The starting design was a 77-residue minibinder that laid two helices against a UvrD-like helicase C-terminal domain-containing protein from Actinomycetes. Every structure and effect described here is a model's prediction, and none was tested at the bench.

Target sequence: MRSSGIVPWDLAVTPTALTDATVQAVQRLQQRWSSGTVGVIAPEARIAGLRAALNSVPVLTATQFKGLEWDATVLVDPDGIAGEPRGWNGLYVALTRCTQELGQIRVV

Starting binder sequence: HPPSRSEAIDALIEFRFEIRVEYPESPNGSRYLRIGVKKFIEEYFKVRAEGEEISAEELKRRSRRLLEEAVRKIEAQ

Computed backbone of the complex, before any changes:
Amino acid sequence: MRSSGIVPWDLAVTPTALTDATVQAVQRLQQRWSSGTVGVIAPEARIAGLRAALNSVPVLTATQFKGLEWDATVLVDPDGIAGEPRGWNGLYVALTRCTQELGQIRVV
Amino acid sequence: HPPSRSEAIDALIEFRFEIRVEYPESPNGSRYLRIGVKKFIEEYFKVRAEGEEISAEELKRRSRRLLEEAVRKIEAQ
Repeated sequence: MRSSGIVPWDLAVTPTALTDATVQAVQRLQQRWSSGTVGVIAPEARIAGLRAALNSVPVLTATQFKGLEWDATVLVDPDGIAGEPRGWNGLYVALTRCTQELGQIRVV
Repeated sequence: HPPSRSEAIDALIEFRFEIRVEYPESPNGSRYLRIGVKKFIEEYFKVRAEGEEISAEELKRRSRRLLEEAVRKIEAQ
């Protein structure tokens, strides 16, 4: 079985552009994974804002993400996730639960 | 100086993808992914605590070697 050549992607955005960039990323992933599951993982502080703009996919914290598997995920503000009380354990969860395509949106 | 948090996070995400390419969905693939990500995180904190001056790319290469050692031990059993 040959491995795929899927390369991780990332996008750096300003804080005011974060929600729109996440919406666009989710739309592209839903097109690529139309028969699969797409999820968003984000720091706790960003969940309410993202959920207000995204009603078609789960938007979860690292704790909520645990025990689930996804075809594709958008990792929102990984630096913010690492700065939470769970710290890098949250990143560990985020990075080990996605089976196919993972990308990040960093806030600069 | 050691890599910044942002640099280490970017390298970790790249490393995670490399593990998926090297060890695709197989009986041990998910195990190796978890081991590799954990080894990277442990190495990053050691490098920061000791003030070791390595690049994020070298941190990734070191983490890959540690994963490969663990894989060899598991597969030898």

On the binder's first helix, R5 and D10 formed salt bridges with target D79 and R106, respectively. Binder I9, L12 and I13 covered a largely hydrophobic surface that included target W88, L91 and L95, and binder F17 met target P8. Binder R16 hydrogen-bonded to the target backbone at L95 and C98, as binder R20 did at T99. From the second helix, R34, V37, I41, Y44 and F45 lay along the target helix bearing W88, Y92 and T96. Each round mutated the incumbent, the best design up to that point, and was judged against it.

Round 1 tried K38P in the second helix, where the lysine only grazed target Y92. For this variant, binding was expected to be far weaker than the incumbent's. The binder could no longer be placed on the target with confidence. Since the lysine had little contact to lose, the likely cause was damage to the helix: proline lacks the amide hydrogen needed for helical hydrogen bonding and tends to kink the chain.

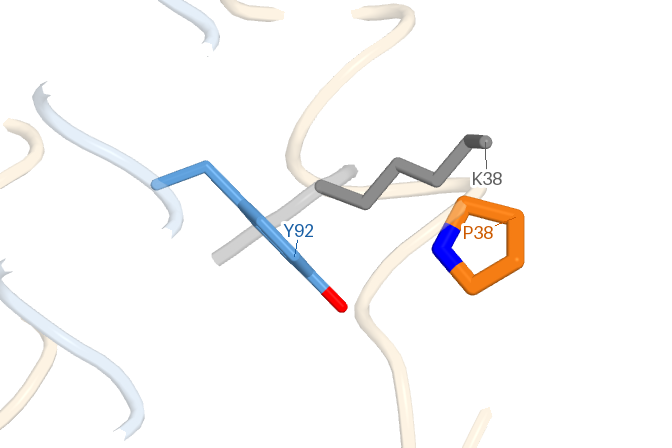
K38P near target Y92, with the variant laid onto the earlier design's pose, the old side chain in gray, the new one in orange and the target in blue. These views use one predicted model apiece and draw its polar contacts as dashes; only those that persist from model to model count as bonds in the text.

Round 2 made R20S, replacing a first-helix arginine that rested against target T99 and hydrogen-bonded to its backbone. The variant was predicted to show binding on par with the incumbent, and R20 stayed. Serine made no lasting contact with the target, which suggested that the arginine's hold on this loop added little overall.

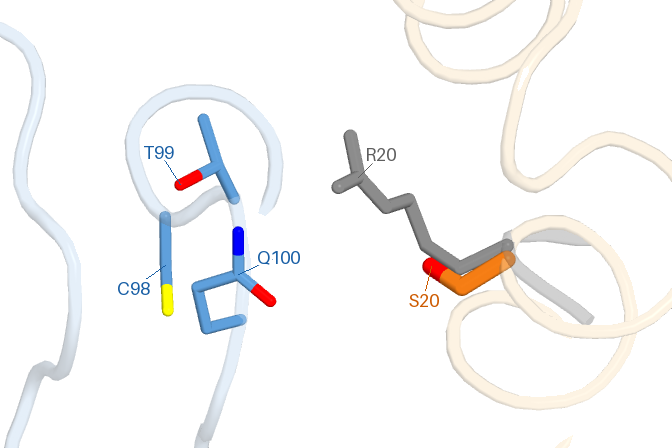
R20S beside target C98, T99 and Q100.

Round 3 tested F17K in the first helix, where the phenylalanine leaned on target P8. Introduced into the incumbent, it produced a gain in predicted binding and was carried forward. The lysine found no steady partner, and binder L12 lost its contact with target W88, so the contacts did not explain the gain. Possibly a polar side chain suited this spot better than a hydrophobic ring.

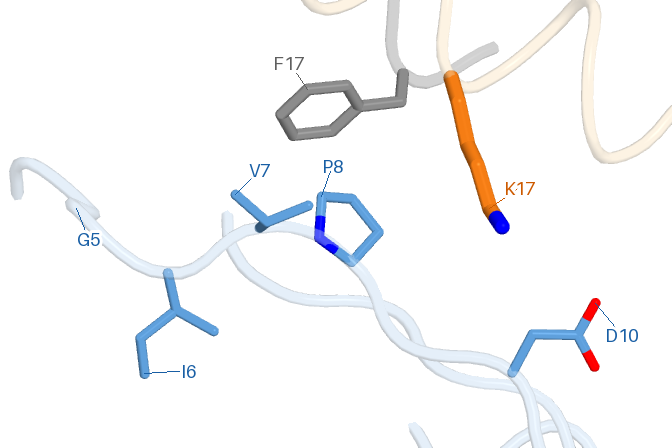
F17K with target G5, I6, V7, P8 and D10.

Round 4 paired D10S in the first helix with P27S in the binder's loop. By then the aspartate only brushed target R106, and the proline had no persistent target contact. For the double variant, binding was expected to be stronger than the incumbent's, and both mutations were kept.

S10 hydrogen-bonded to Q104 on a target strand, while S27 stayed out of the interface. Binder R16 exchanged its backbone bond at target C98 for bonds at R97 and T99, binder R20 settled against target C98, and binder R34 left target Y92. A short hydroxyl side chain may have fitted the strand better than a carboxylate, but neither mutation was tested alone, so neither could take the credit.

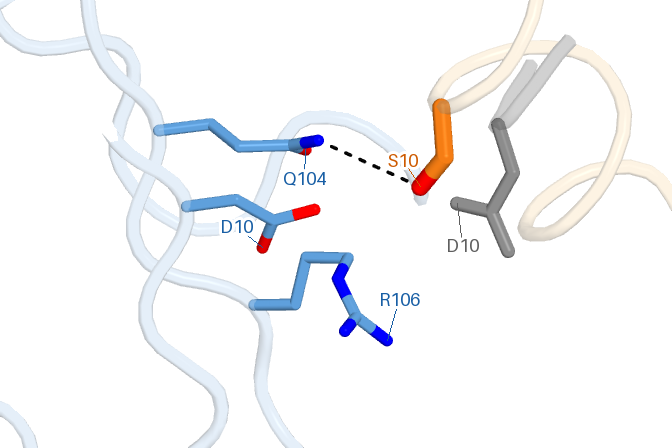
The binder's D10S with the target's D10, Q104 and R106.

Round 5 combined R16V and R34K. R16 had been hydrogen-bonding to the backbone of target L95, R97 and T99 while lying against L95 and L102; R34, on the second helix, touched target T96. The variant was predicted to show much weaker binding than the incumbent and was dropped. V16 retained only the contact with target L95, and K34 reached target Y92 and T96. Binder R20 traded its contact with target C98 for a backbone bond at L95, and binder I41 lost target Y92. Valine's inability to replace the arginine's hydrogen bonds was a plausible cause, although this round could not separate the two mutations.

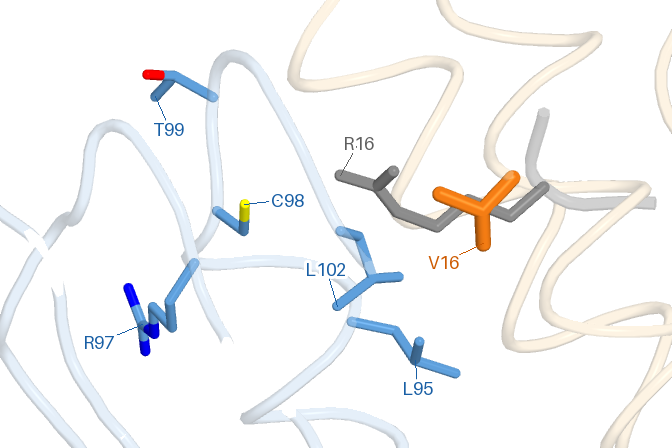
R16V with target L95, R97, C98, T99 and L102.

Round 6 made F45Y, adding a hydroxyl to a second-helix ring that sat against target W88. The mutation produced a loss in modelled binding relative to the incumbent, so F45 remained. Tyrosine kept the contact and added a hydrogen bond to the backbone of W88, which binder A8 and L12 now also touched. However, binder S10 lost its bond to target Q104, and binder R16 gave up the target backbone at R97 and T99 for C98. The new bond may have shifted the binder at the expense of better interactions elsewhere.

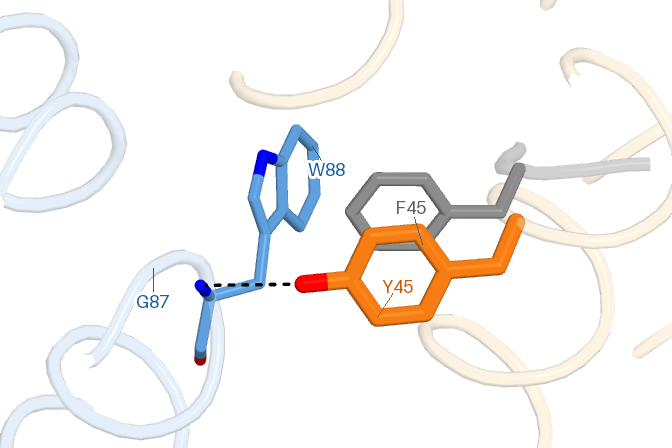
F45Y next to target G87 and W88.

Round 7 tried S10T at the serine that hydrogen-bonded to target Q104. For this variant, binding was expected to be about equal to the incumbent's, and serine was retained. Threonine made the same bond, so its hydroxyl apparently did the same job while the extra methyl group made little difference.

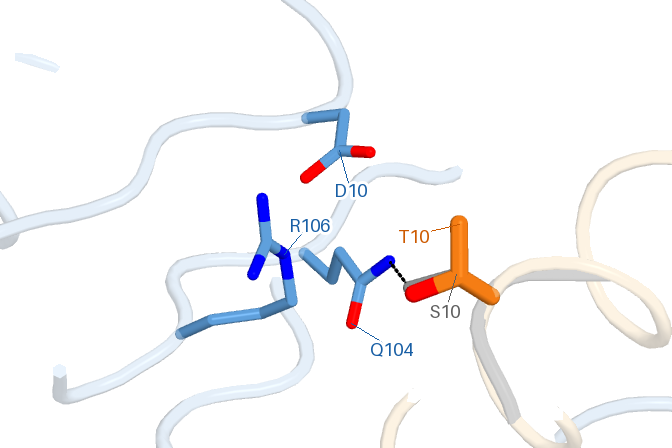
S10T with the target's D10, Q104 and R106.

Round 8 introduced L12F and R16A, a turn apart on the first helix. Both original residues touched target L95, and R16 also met target L102 and bonded to the backbone at L95, R97 and T99. The variant was predicted to bind far more weakly than the incumbent and was discarded. It yielded no reliable bound arrangement from which to read contacts. Removing the arginine, crowding the interface with a larger ring, or both could have been responsible.

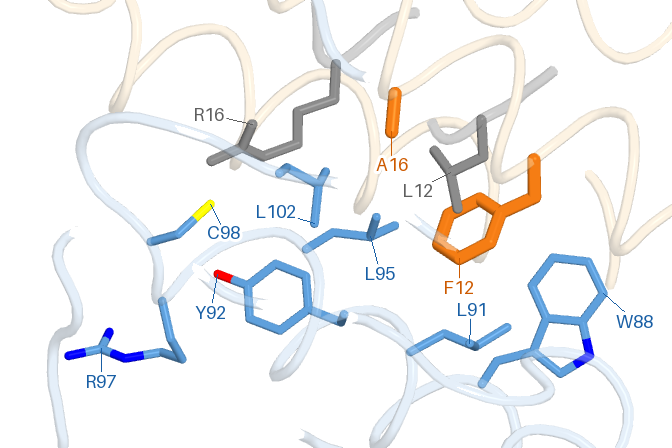
L12F and R16A among target W88, L91, Y92, L95, R97, C98 and L102.

Round 9 tested R16F alone, putting an aromatic ring in place of the arginine that bonded to the target backbone and lay on target L95 and L102. Introduced into the incumbent, it produced a large loss in predicted binding and was not kept. Phenylalanine still touched both leucines but made no hydrogen bonds. Binder S10 lost its bond to target Q104, and binder R5 and R20 slipped off target A82 and C98. New contacts with target W88 and a bond from binder R20 to the backbone of target Q100 evidently did not compensate. The inference was that position 16 needed its polar tip as well as its bulk.

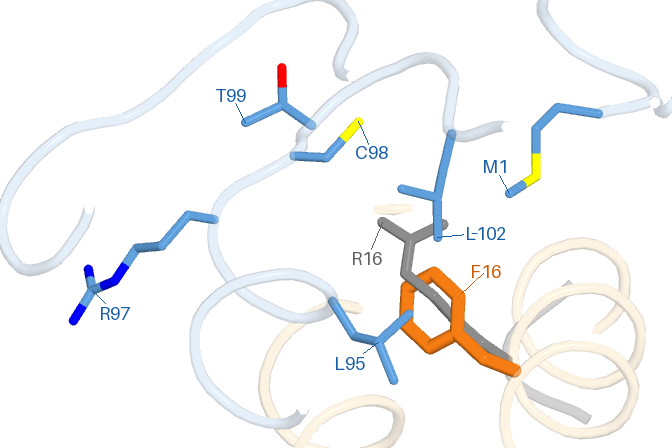
R16F with target M1, L95, R97, C98, T99 and L102.

Round 10 made R16G at the same arginine, which spanned target L95, L102 and the loop between them. For this variant, binding was expected to be far weaker than the incumbent's, and it was set aside. Glycine had no stable target contact, and binder R5, S10 and R20 suffered the same losses as in the previous round. Binder R20 did pick up the backbone of target L95, and binder L12 touched target W88. Losing the side chain probably accounted for the result, perhaps compounded by glycine's tendency to loosen helices.

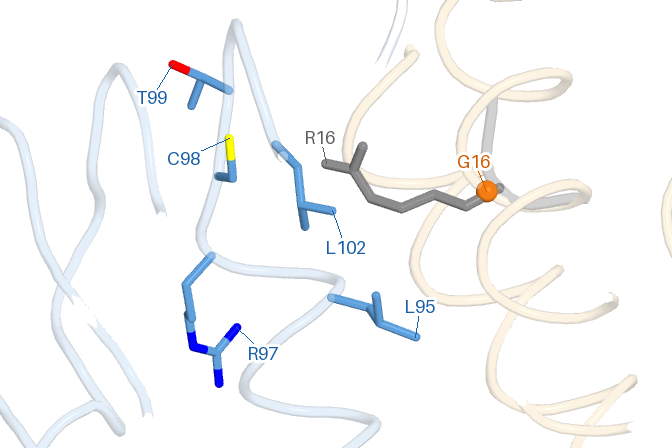
R16G with target L95, R97, C98, T99 and L102.

Round 11 tried K17H, at a lysine that in the current incumbent had come to rest against target P8. The variant was predicted to show stronger binding than the incumbent and took its place. Histidine lay against G5, V7 and P8 in the loop near the target's N-terminus. Binder I13 also gained contact with target P8, and binder K38 with target Y92. A compact, polar ring may have offered this loop a flat surface while tolerating water better than the original phenylalanine.

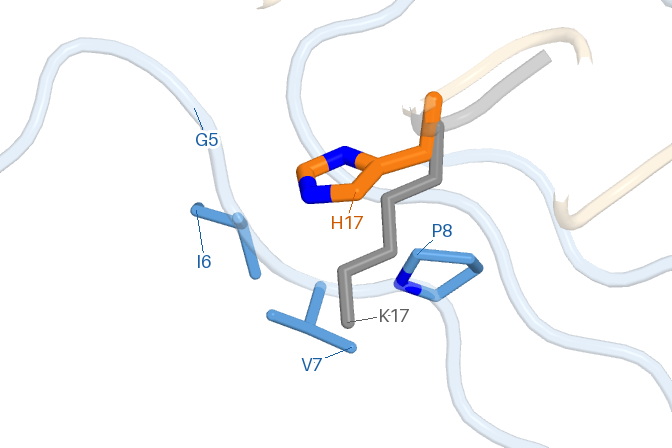
K17H beside target G5, I6, V7 and P8.

Round 12 combined S6Q and I13V on the first helix. The serine had only glancing contact with target D79 and R106, whereas the isoleucine nestled among target P8, L102 and Q104. Together the mutations produced no net change in computed binding, and the incumbent stood. Q6 hydrogen-bonded to target Q104 and the D79 backbone and lay along R106; V13 kept target P8 and L102 but lost Q104. A gain at one position may have offset a loss at the other, or both may have mattered little.

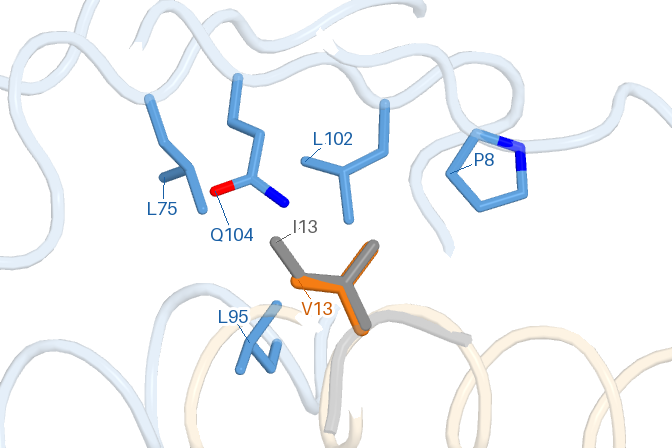
I13V with target P8, L75, L95, L102 and Q104.

Round 13 made R5H near the start of the first helix. The arginine formed a salt bridge and a backbone hydrogen bond with target D79, and touched target A82 and W88. For this variant, binding was expected to match the incumbent's, so R5 stayed. Histidine kept the contacts with A82 and W88 but not the bonds to D79. Those bonds were perhaps worth little, as often happens where water competes for charged groups.

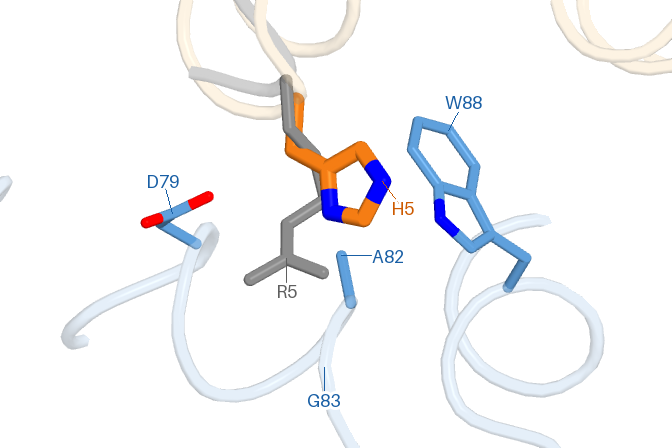
R5H with target D79, A82, G83 and W88.

Round 14 tested Y44F, removing the hydroxyl from a second-helix tyrosine that lay against target W88. The variant was predicted to bind about as well as the incumbent and was not adopted. Phenylalanine preserved the contact, implying that the ring supplied it without help from the hydroxyl.

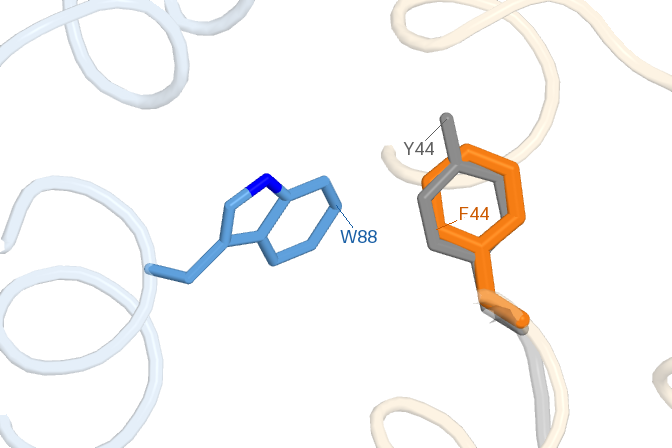
Y44F next to target W88.

Round 15 tried R5A, shortening the arginine that bonded to target D79 and reached target A82 and W88. Introduced into the incumbent, it left predicted binding essentially unchanged and was not kept. Alanine only skimmed D79 and W88, suggesting that neither the charge nor the bulk of position 5 contributed much.

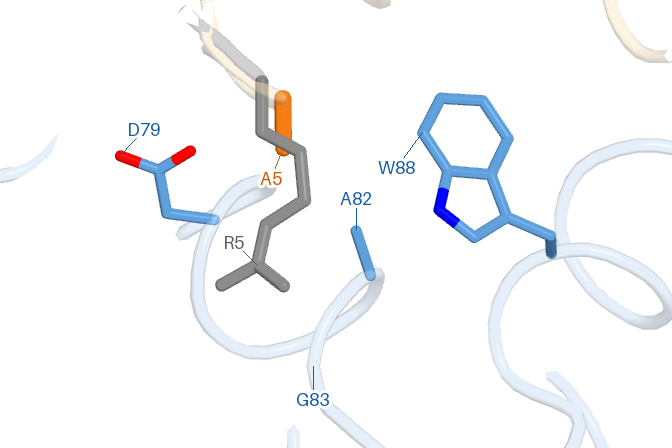
R5A with target D79, A82, G83 and W88.

Round 16 made R5Y, exchanging the same arginine, with its contacts to target D79, A82 and W88, for a large aromatic residue. For this variant, binding was expected to be level with the incumbent's, which was retained. Tyrosine touched A82 and W88, and the backbone of binder S6 bonded to target D79. Binder V37 reached target L95, binder R20 left target C98, and binder R16 switched from the target backbone at R97 and T99 to C98. These shifts seemed to balance out, consistent with a tolerant position 5.

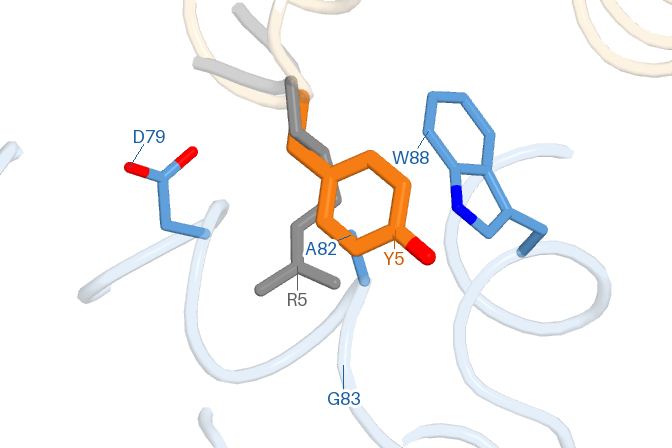
R5Y with target D79, A82, G83 and W88.

Round 17 tested R16L, substituting a helix-favoring hydrophobic residue for the arginine that touched target L95 and L102 and bonded to the backbone at L95, R97 and T99. The variant was predicted to show far weaker binding than the incumbent and was rejected. Leucine touched only L95. Binder R20 moved its hydrogen bonding from the backbone of target T99 to that of L95 and C98, while it and binder E25 lost their packing against C98. Because leucine suits helices, the loss probably reflected the missing arginine interactions more than any weakening of the fold.

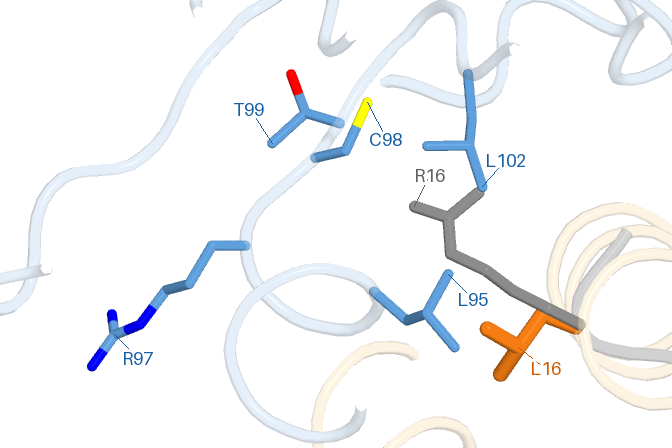
R16L with target L95, R97, C98, T99 and L102.

The best design overall came from round 11 and carried D10S, F17H (by way of lysine) and P27S. It was predicted to bind far better than the starting design, with a confidently modelled interface.

Final binder sequence: HPPSRSEAISALIEFRHEIRVEYPESSNGSRYLRIGVKKFIEEYFKVRAEGEEISAEELKRRSRRLLEEAVRKIEAQ

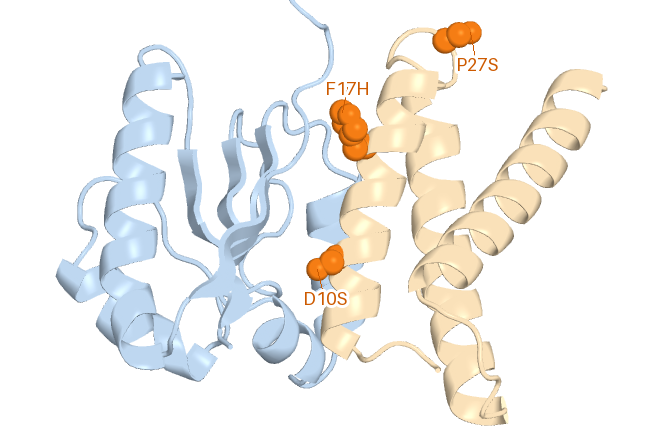
The whole final complex, with the target in pale blue, the binder in pale orange and the side chains that differ from the start as orange spheres.

Above all, the predictions favored arginine at binder position 16, where its long stem lay against target L95 and L102 and its tip hydrogen-bonded to the backbone at the end of the target helix and in the following loop. They also favored histidine at 17, ahead of lysine and then phenylalanine. The best designs had a small hydroxyl side chain at 10, serine or threonine, facing target Q104, although serine's benefit was seen only together with P27S.

The hydrophobic contact came from binder I9, L12 and I13 on the first helix and L33, V37, I41, Y44 and F45 on the second, largely around target W88, Y92, L95 and T96; most of these binder residues were never varied alone. Either phenylalanine or tyrosine served at 44, whereas phenylalanine was preferred at 45. Position 5 accepted small and aromatic residues alike, and 20 tolerated serine. The predictions argued against proline at 38 in the second helix, tyrosine at 45, and trading R16 for glycine or a hydrophobic side chain, even one that preserved its packing.